The target is a plasmid stabilization protein from Bdellovibrionales, or possibly one domain of it.

Target sequence: MEAFGVQESDQFKFQMEEAILWLYSHNLEQSQEFADKKYLELQHEVNSLKNHLQRNPRMGQADDVSGIRRFPLYGGRFLATWLIIDAQKSVVLLEFIDSKYPKQMREFQMTVDPDDDGE

The starting design is a 77-residue minibinder with two helices joined by a loop: SEILEKAKKAYDEVKKIEDALDKALENFSYNEEDFSADDPEYYEFVEIYKELSELYFTYADILLILDDLIEELEAEQ

In silico complex, binder last:
């Protein structure tokens, strides 16, 4: 049976880069080698999730409205989110959120008023 | 059909287990910043969390098998 294709959004890639920077800034006090080890552990967890999503994209907790699914990584420090595109048989990883320093986000279902700040 | 109804009940019960594991992962979360680098309790938390995650994936795989079975049985009706 064909597996789902797993893709990373630009936002996911950016947030992964932010997480990697945090890992080094936090762990370099011990040593470069220790920080590298922690980086490899994070990469292993991300790769494991991607492998699982290829065969089981419907794992994880889904938001009832948006259909966005999520799963915790790295002891719950980070939250990976994704969306399933059944017509393309693909999974798009959307965000890699740092749950300790989250932006205040209502990304699942809240309607926001129009902004006028030109952003 | 009797087999279809049994498969649906099994799915519901396994889903409850998966949901409970999801809650356990949320409740047992940890931050490495709360531990010193050589704290043996840190590594105990890491191992327990890893075991809960592996159990979650096991039950998620069982739901996949049950979902395929239910889909096949419904197509035969």

The site spans a helical stretch of the target carrying F34, K38, E41, H52 and R55, a loop with N56, M59 and G60, and a strand from R70 to L73 that leads into a loop at Y74, G75 and G76. All structures and effects on binding described here are computed, plausible estimates that have not been measured. Each mutant is made from, and compared with, the best design so far.

The first mutant is F57Y, in the binder's second helix, where F57 rests against target H52, M59 and F71. The swap is predicted to strengthen binding and is carried forward. Tyrosine keeps the same neighbours, so the contacts do not reveal what its hydroxyl adds.

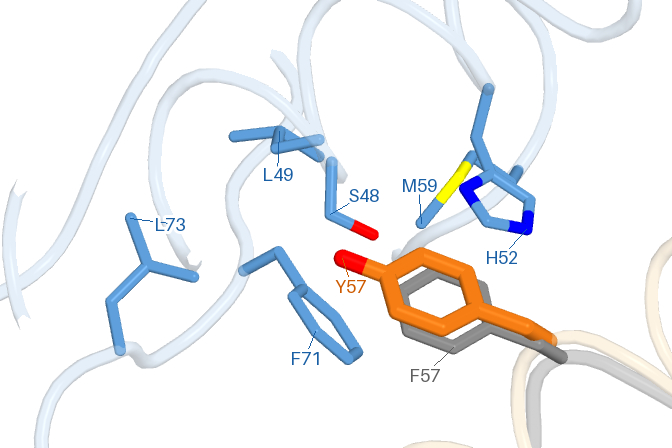
F57Y beside target H52, M59 and F71, with the old side chain gray, the new one orange and target residues blue. These views use one predicted model apiece and draw its polar contacts as dashes; the discussion ignores those that don't recur across predictions.

Next, S29M and Y30N change the binder's loop. S29 grazes target G75 and G76, while Y30 lies against G75 and shares a backbone hydrogen bond with it. Together they are predicted to weaken binding, so neither is kept. M29 reaches target G76, L79 and S99, but N30 has no steady contact and the binder shifts. Losing the hold on G75 may matter, though the swaps cannot be separated.

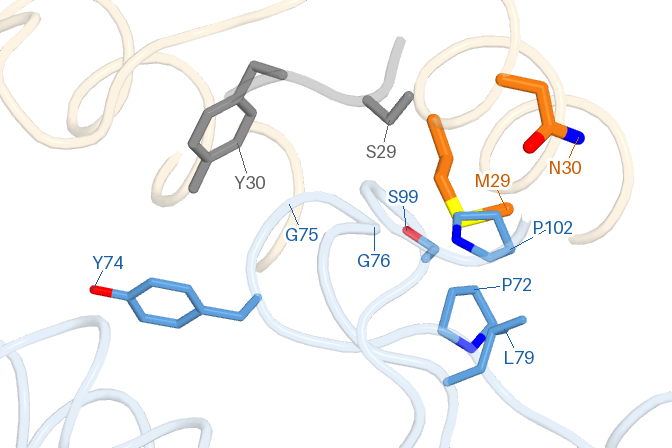
S29M and Y30N with target G75, G76, L79 and S99.

Another mutant pairs S29M with the loop swap E32V. Binder S29 only brushes the target, whereas E32 contacts target W22, H26 and Y74 and hydrogen-bonds to N27 and Y74. Predicted binding weakens sharply. In a shifted pose, M29 meets target P72 and G76, V32 meets R77, and binder Y30 lets go of G75. Valine cannot make glutamate's hydrogen bonds, a possible cause, but methionine may contribute too.

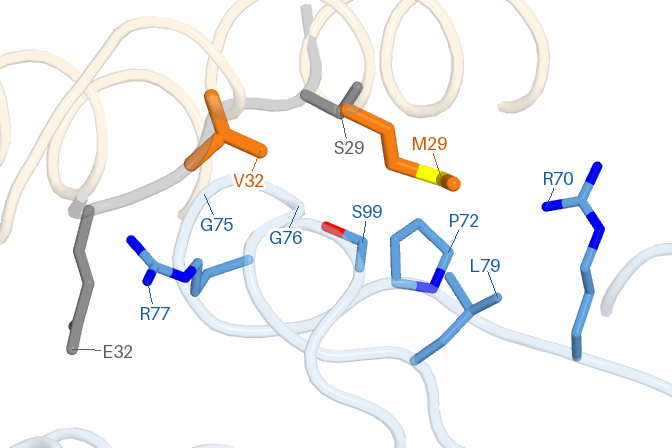
E32V and S29M near target P72, G76 and R77, with the old binder laid onto the new pose.

Further along the binder's loop, A37M replaces an alanine that touches target F34. This is predicted to weaken binding. M37 settles against target W22 and H26, the pose moves, and binder E32 loses its hydrogen bonds to target N27 and Y74. The methionine seems to compete for the surface that E32 occupies.

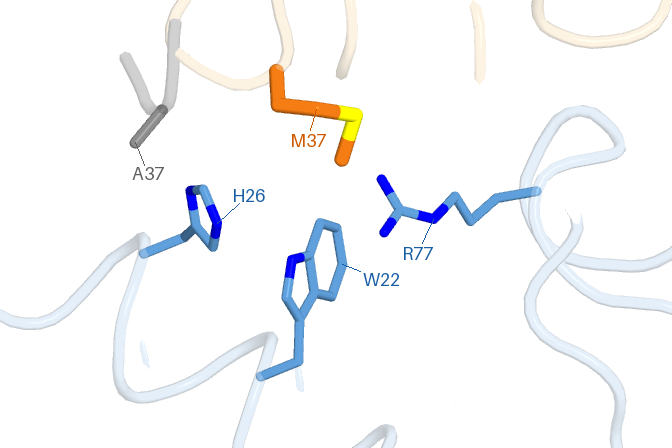
A37M near target W22, H26 and R77, with the old binder laid onto the new pose.

Y57H changes the binder ring that sits on target H52, M59 and F71. The prediction is much weaker binding. Histidine touches the same residues, yet the binder shifts and its loop loses contacts. A smaller, more polar ring probably covers this largely hydrophobic patch less well.

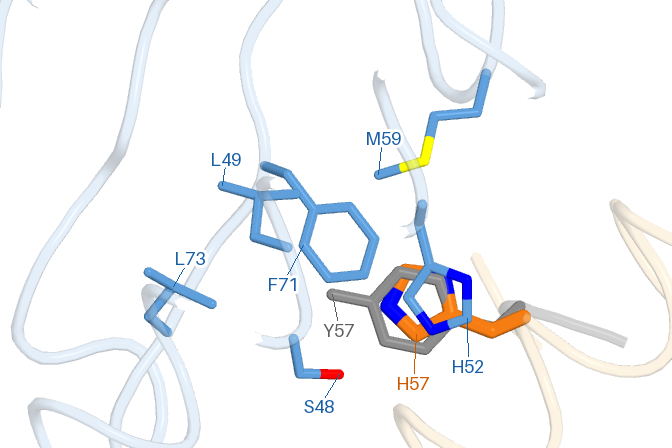
Y57H with target H52, M59 and F71.

E32L replaces the binder glutamate that engages target W22, H26, N27 and Y74. On its own, this swap is predicted to weaken binding greatly. Leucine merely skims target K100, and as the pose shifts, binder E33 leaves target W22 and H26. This suggests that E32's polar contacts position the loop at this stage.

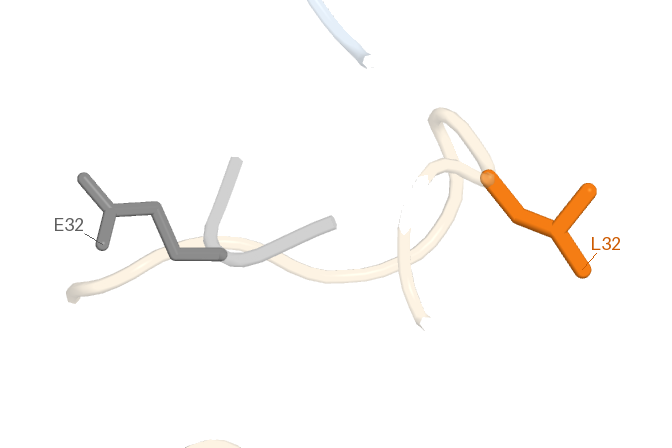
E32L, with the old binder laid onto the new pose and no target residue near enough to draw.

In the binder's first helix, D19T replaces an aspartate hydrogen-bonded to target Q61. Predicted binding is essentially unchanged, and D19 stays. Threonine makes no lasting contact, so that bond appears dispensable, perhaps because water serves Q61 equally well.

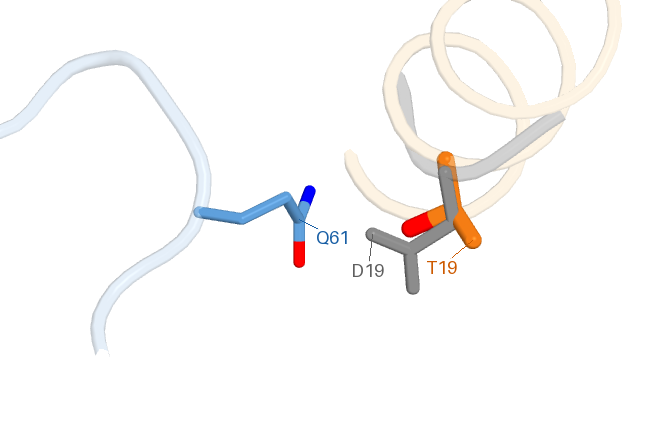
D19T with target Q61.

Y49F removes a hydroxyl in the binder's second helix, where Y49 lies on target G75 and hydrogen-bonds to the backbone of G76. The swap is predicted to weaken binding. Phenylalanine contacts target P72, L73, G75 and G76, but the wider packing apparently cannot replace the hydrogen bond.

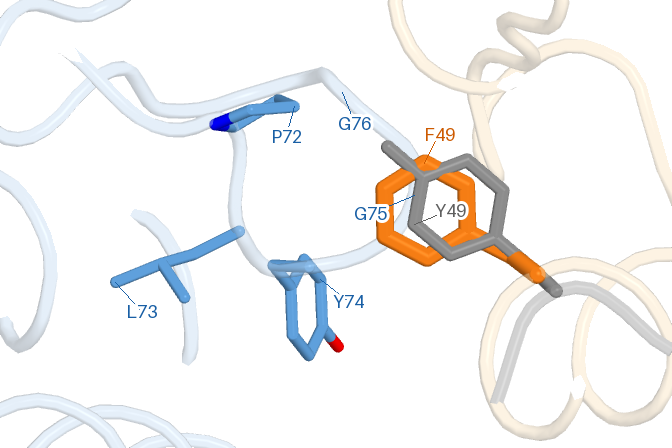
Y49F with target P72, L73, G75 and G76.

S29N alters the binder serine at the edge of target G75 and G76. Here the prediction is weaker binding. N29 forms a backbone hydrogen bond with G75, while binder Y49 trades its bond to target G76 for one to P72 and binder E32 leaves target H26. These exchanges offer no clear explanation.

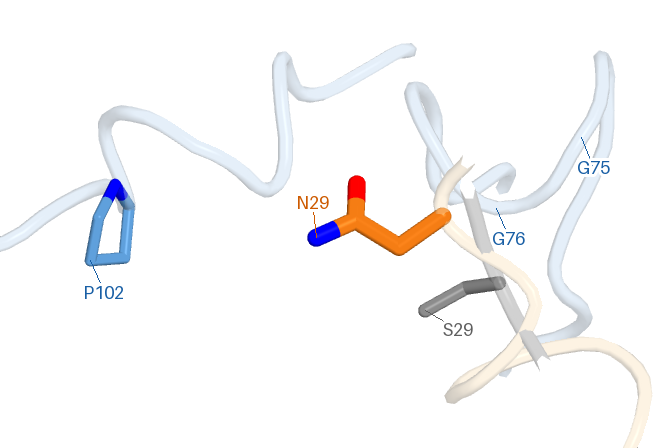
S29N with target G75, G76 and P102.

Y56L and A60S come together in the binder's second helix. Y56 touches target M59 and F71 and hydrogen-bonds to the backbone of G60, while A60's backbone bonds to target N56. The pair is predicted to weaken binding. S60 adds hydrogen bonds to target H52 and N56 and touches M59, but L56 retains only F71. Losing the tyrosine may outweigh those gains, although neither swap is tested alone.

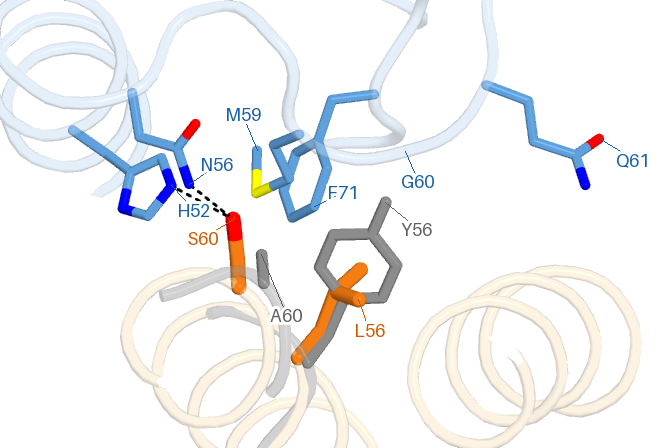
Y56L and A60S with target H52, N56, M59, G60 and F71.

Y57E puts a charge in place of the binder ring on target H52, M59 and F71. Binding is predicted to weaken drastically, and the binder can no longer be placed reliably. No new contacts can be trusted, but a carboxylate would presumably be costly to bury against methionine and phenylalanine.

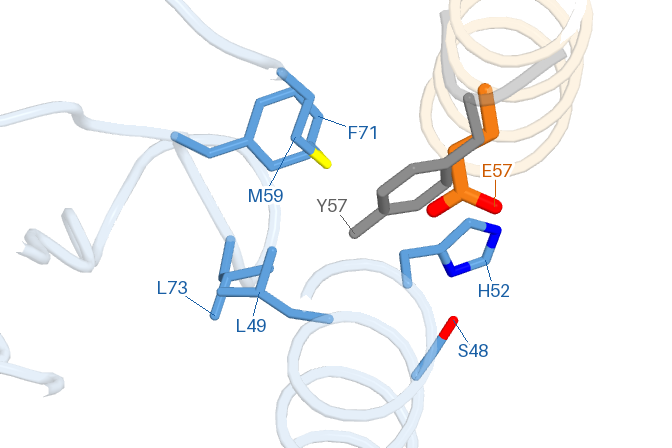
Y57E near target H52, M59 and F71, with the mutant laid onto the earlier design's pose.

Y42Q, in the binder's second helix, replaces a tyrosine hydrogen-bonded to target K38. This mutant is predicted to weaken binding severely, leaving its position on the target uncertain. Glutamine can also hydrogen-bond, so tyrosine's reach or rigid ring may be what counts.

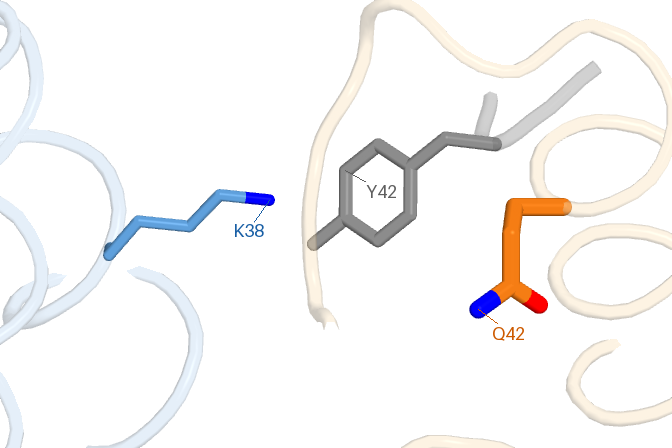
Y42Q with target K38.

E33A and D68P alter the binder's loop and second helix, respectively. E33 touches target W22 and H26 and forms a salt bridge with R77, while D68 hardly reaches target M1. The combination is predicted to weaken binding. Neither replacement holds a contact, and in the shifted pose binder E32 loses target W22, H26 and N27. Either the missing salt bridge or proline's tendency to break helices could be responsible.

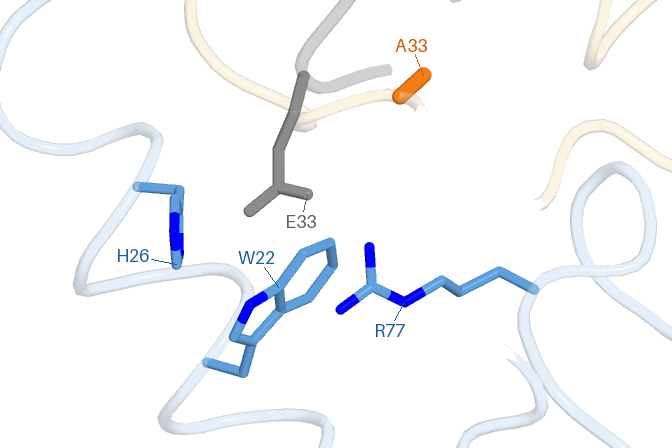
E33A with target W22, H26 and R77.

D22F changes an aspartate in the binder's first helix that scarcely touches target Q61. It is predicted to strengthen binding, and joins Y57 in the best design so far. F22 spreads across target G60, Q61, R70, F71 and P72. The pose shifts, giving binder E26 a salt bridge with target R70 and binder Y49 a hydrogen bond to the backbone of target P72. Binder Y30 loses its backbone bond and binder E32 some contacts, but covering this unused surface probably more than compensates.

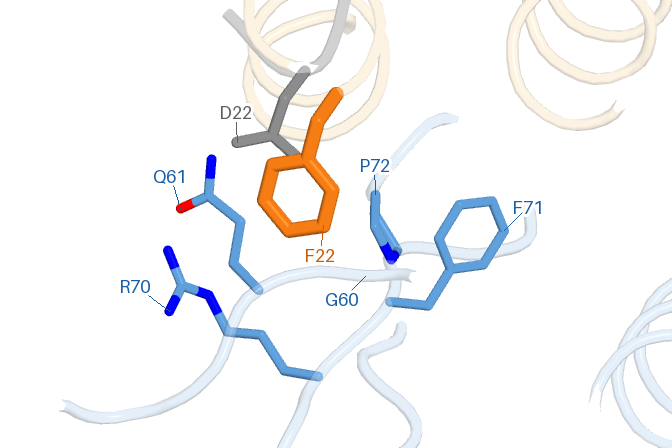
D22F with target G60, Q61, R70, F71 and P72.

With binder F22 in place, Y57F restores the original ring against target H52, M59 and F71. The reversal is predicted to weaken binding. The ring's partners are unchanged, though binder Y49 switches its hydrogen bond from target P72 back to G76. Tyrosine is thus favored in both backgrounds, for reasons its own contacts leave open.

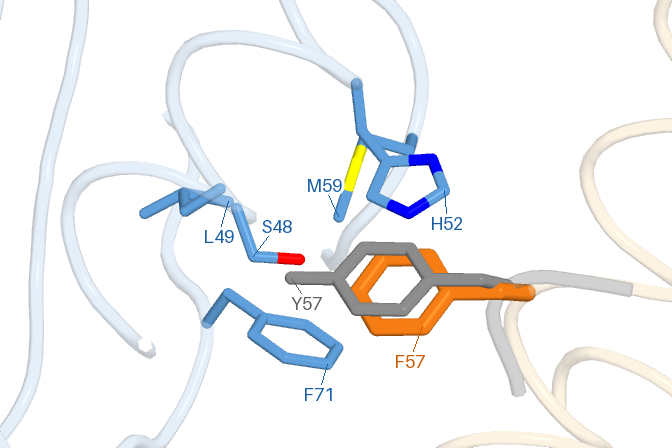
Y57F with target H52, M59 and F71.

L25H replaces a leucine in the binder's first helix that leans on target F71. Predicted binding stays about level, so leucine remains. Histidine touches target F71 and P72, and binder Y30 regains its backbone bond to target G75, but binder F22 and E26 lose target R70. The gains and losses may cancel.

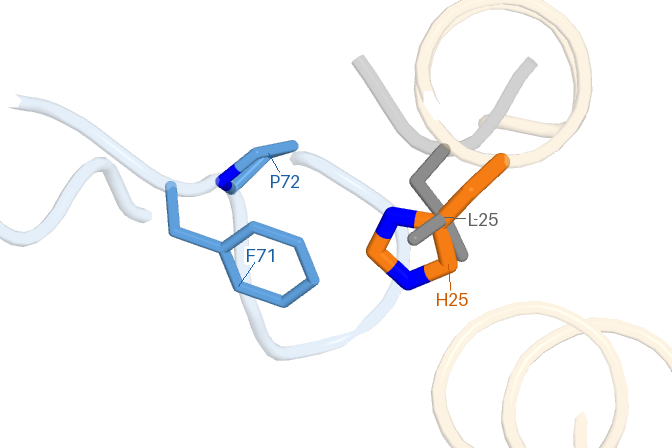
L25H with target F71 and P72.

Y30R and A37E both fall in the binder's loop. Y30 rests on target G75, while A37 touches target F34 and hydrogen-bonds through its backbone to target Q30. The pair is predicted to strengthen binding, and both swaps are kept. R30 forms a salt bridge with target E41, hydrogen-bonds to Y74, lies along Y74 and G75, and restores the backbone bond to G75, despite the like charge of nearby target K38. E37 still touches F34, and binder F45 and V46 gain contacts with target G75 and E41, respectively. Arginine's network is an appealing explanation, but the credit belongs to the pair.

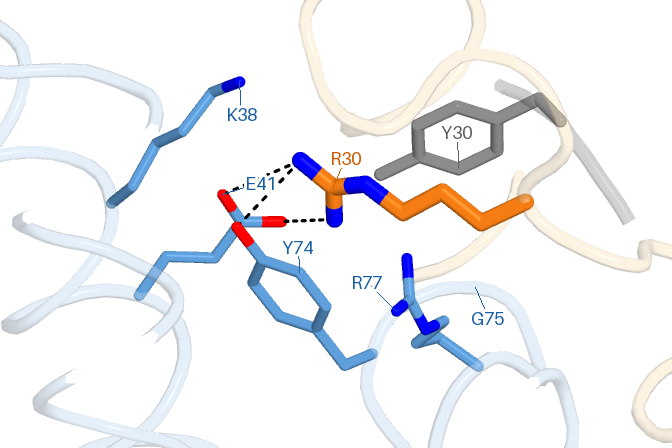
Y30R with target K38, E41, Y74, G75 and R77.

The best design overall carries D22F, Y30R, A37E and F57Y. It is predicted to bind far more strongly than the start, with a confidently modelled interface.

Final sequence: SEILEKAKKAYDEVKKIEDALFKALENFSRNEEDFSEDDPEYYEFVEIYKELSELYYTYADILLILDDLIEELEAEQ

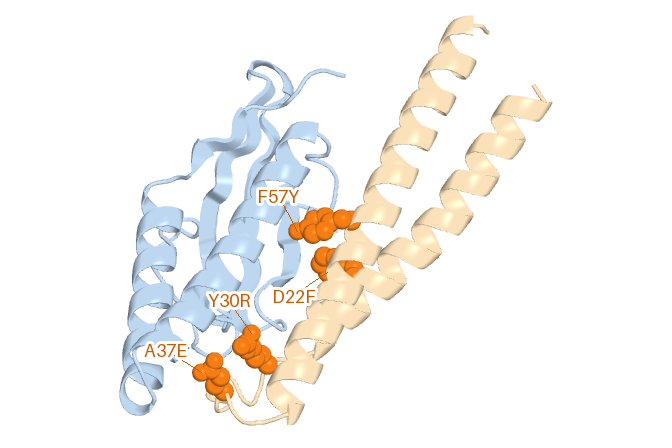
The final complex, with the target pale blue, the binder pale orange and side chains that differ from the start as orange spheres.

The predictions favor aromatic cover around target M59 and F71: phenylalanine at binder position 22 and tyrosine at 57, with Y56 bonded to the target's G60 backbone and leucine or histidine at 25. Along target P72 to G76, they favor tyrosine at binder 49, whose hydroxyl can reach the backbone, and serine over asparagine at 29. Near target F34, K38 and E41, they favor binder Y42 and the combination of R30 with E37. Binder E26 and D61 complete the modelled interface through salt bridges with target R70 and R55.

The swaps to avoid, on these predictions, are histidine or glutamate at binder 57, glutamine at 42, phenylalanine at 49 and methionine at 37. Hydrophobic replacements for binder E32 also fare badly in the earlier pose, although that residue is not among the final design's main contacts.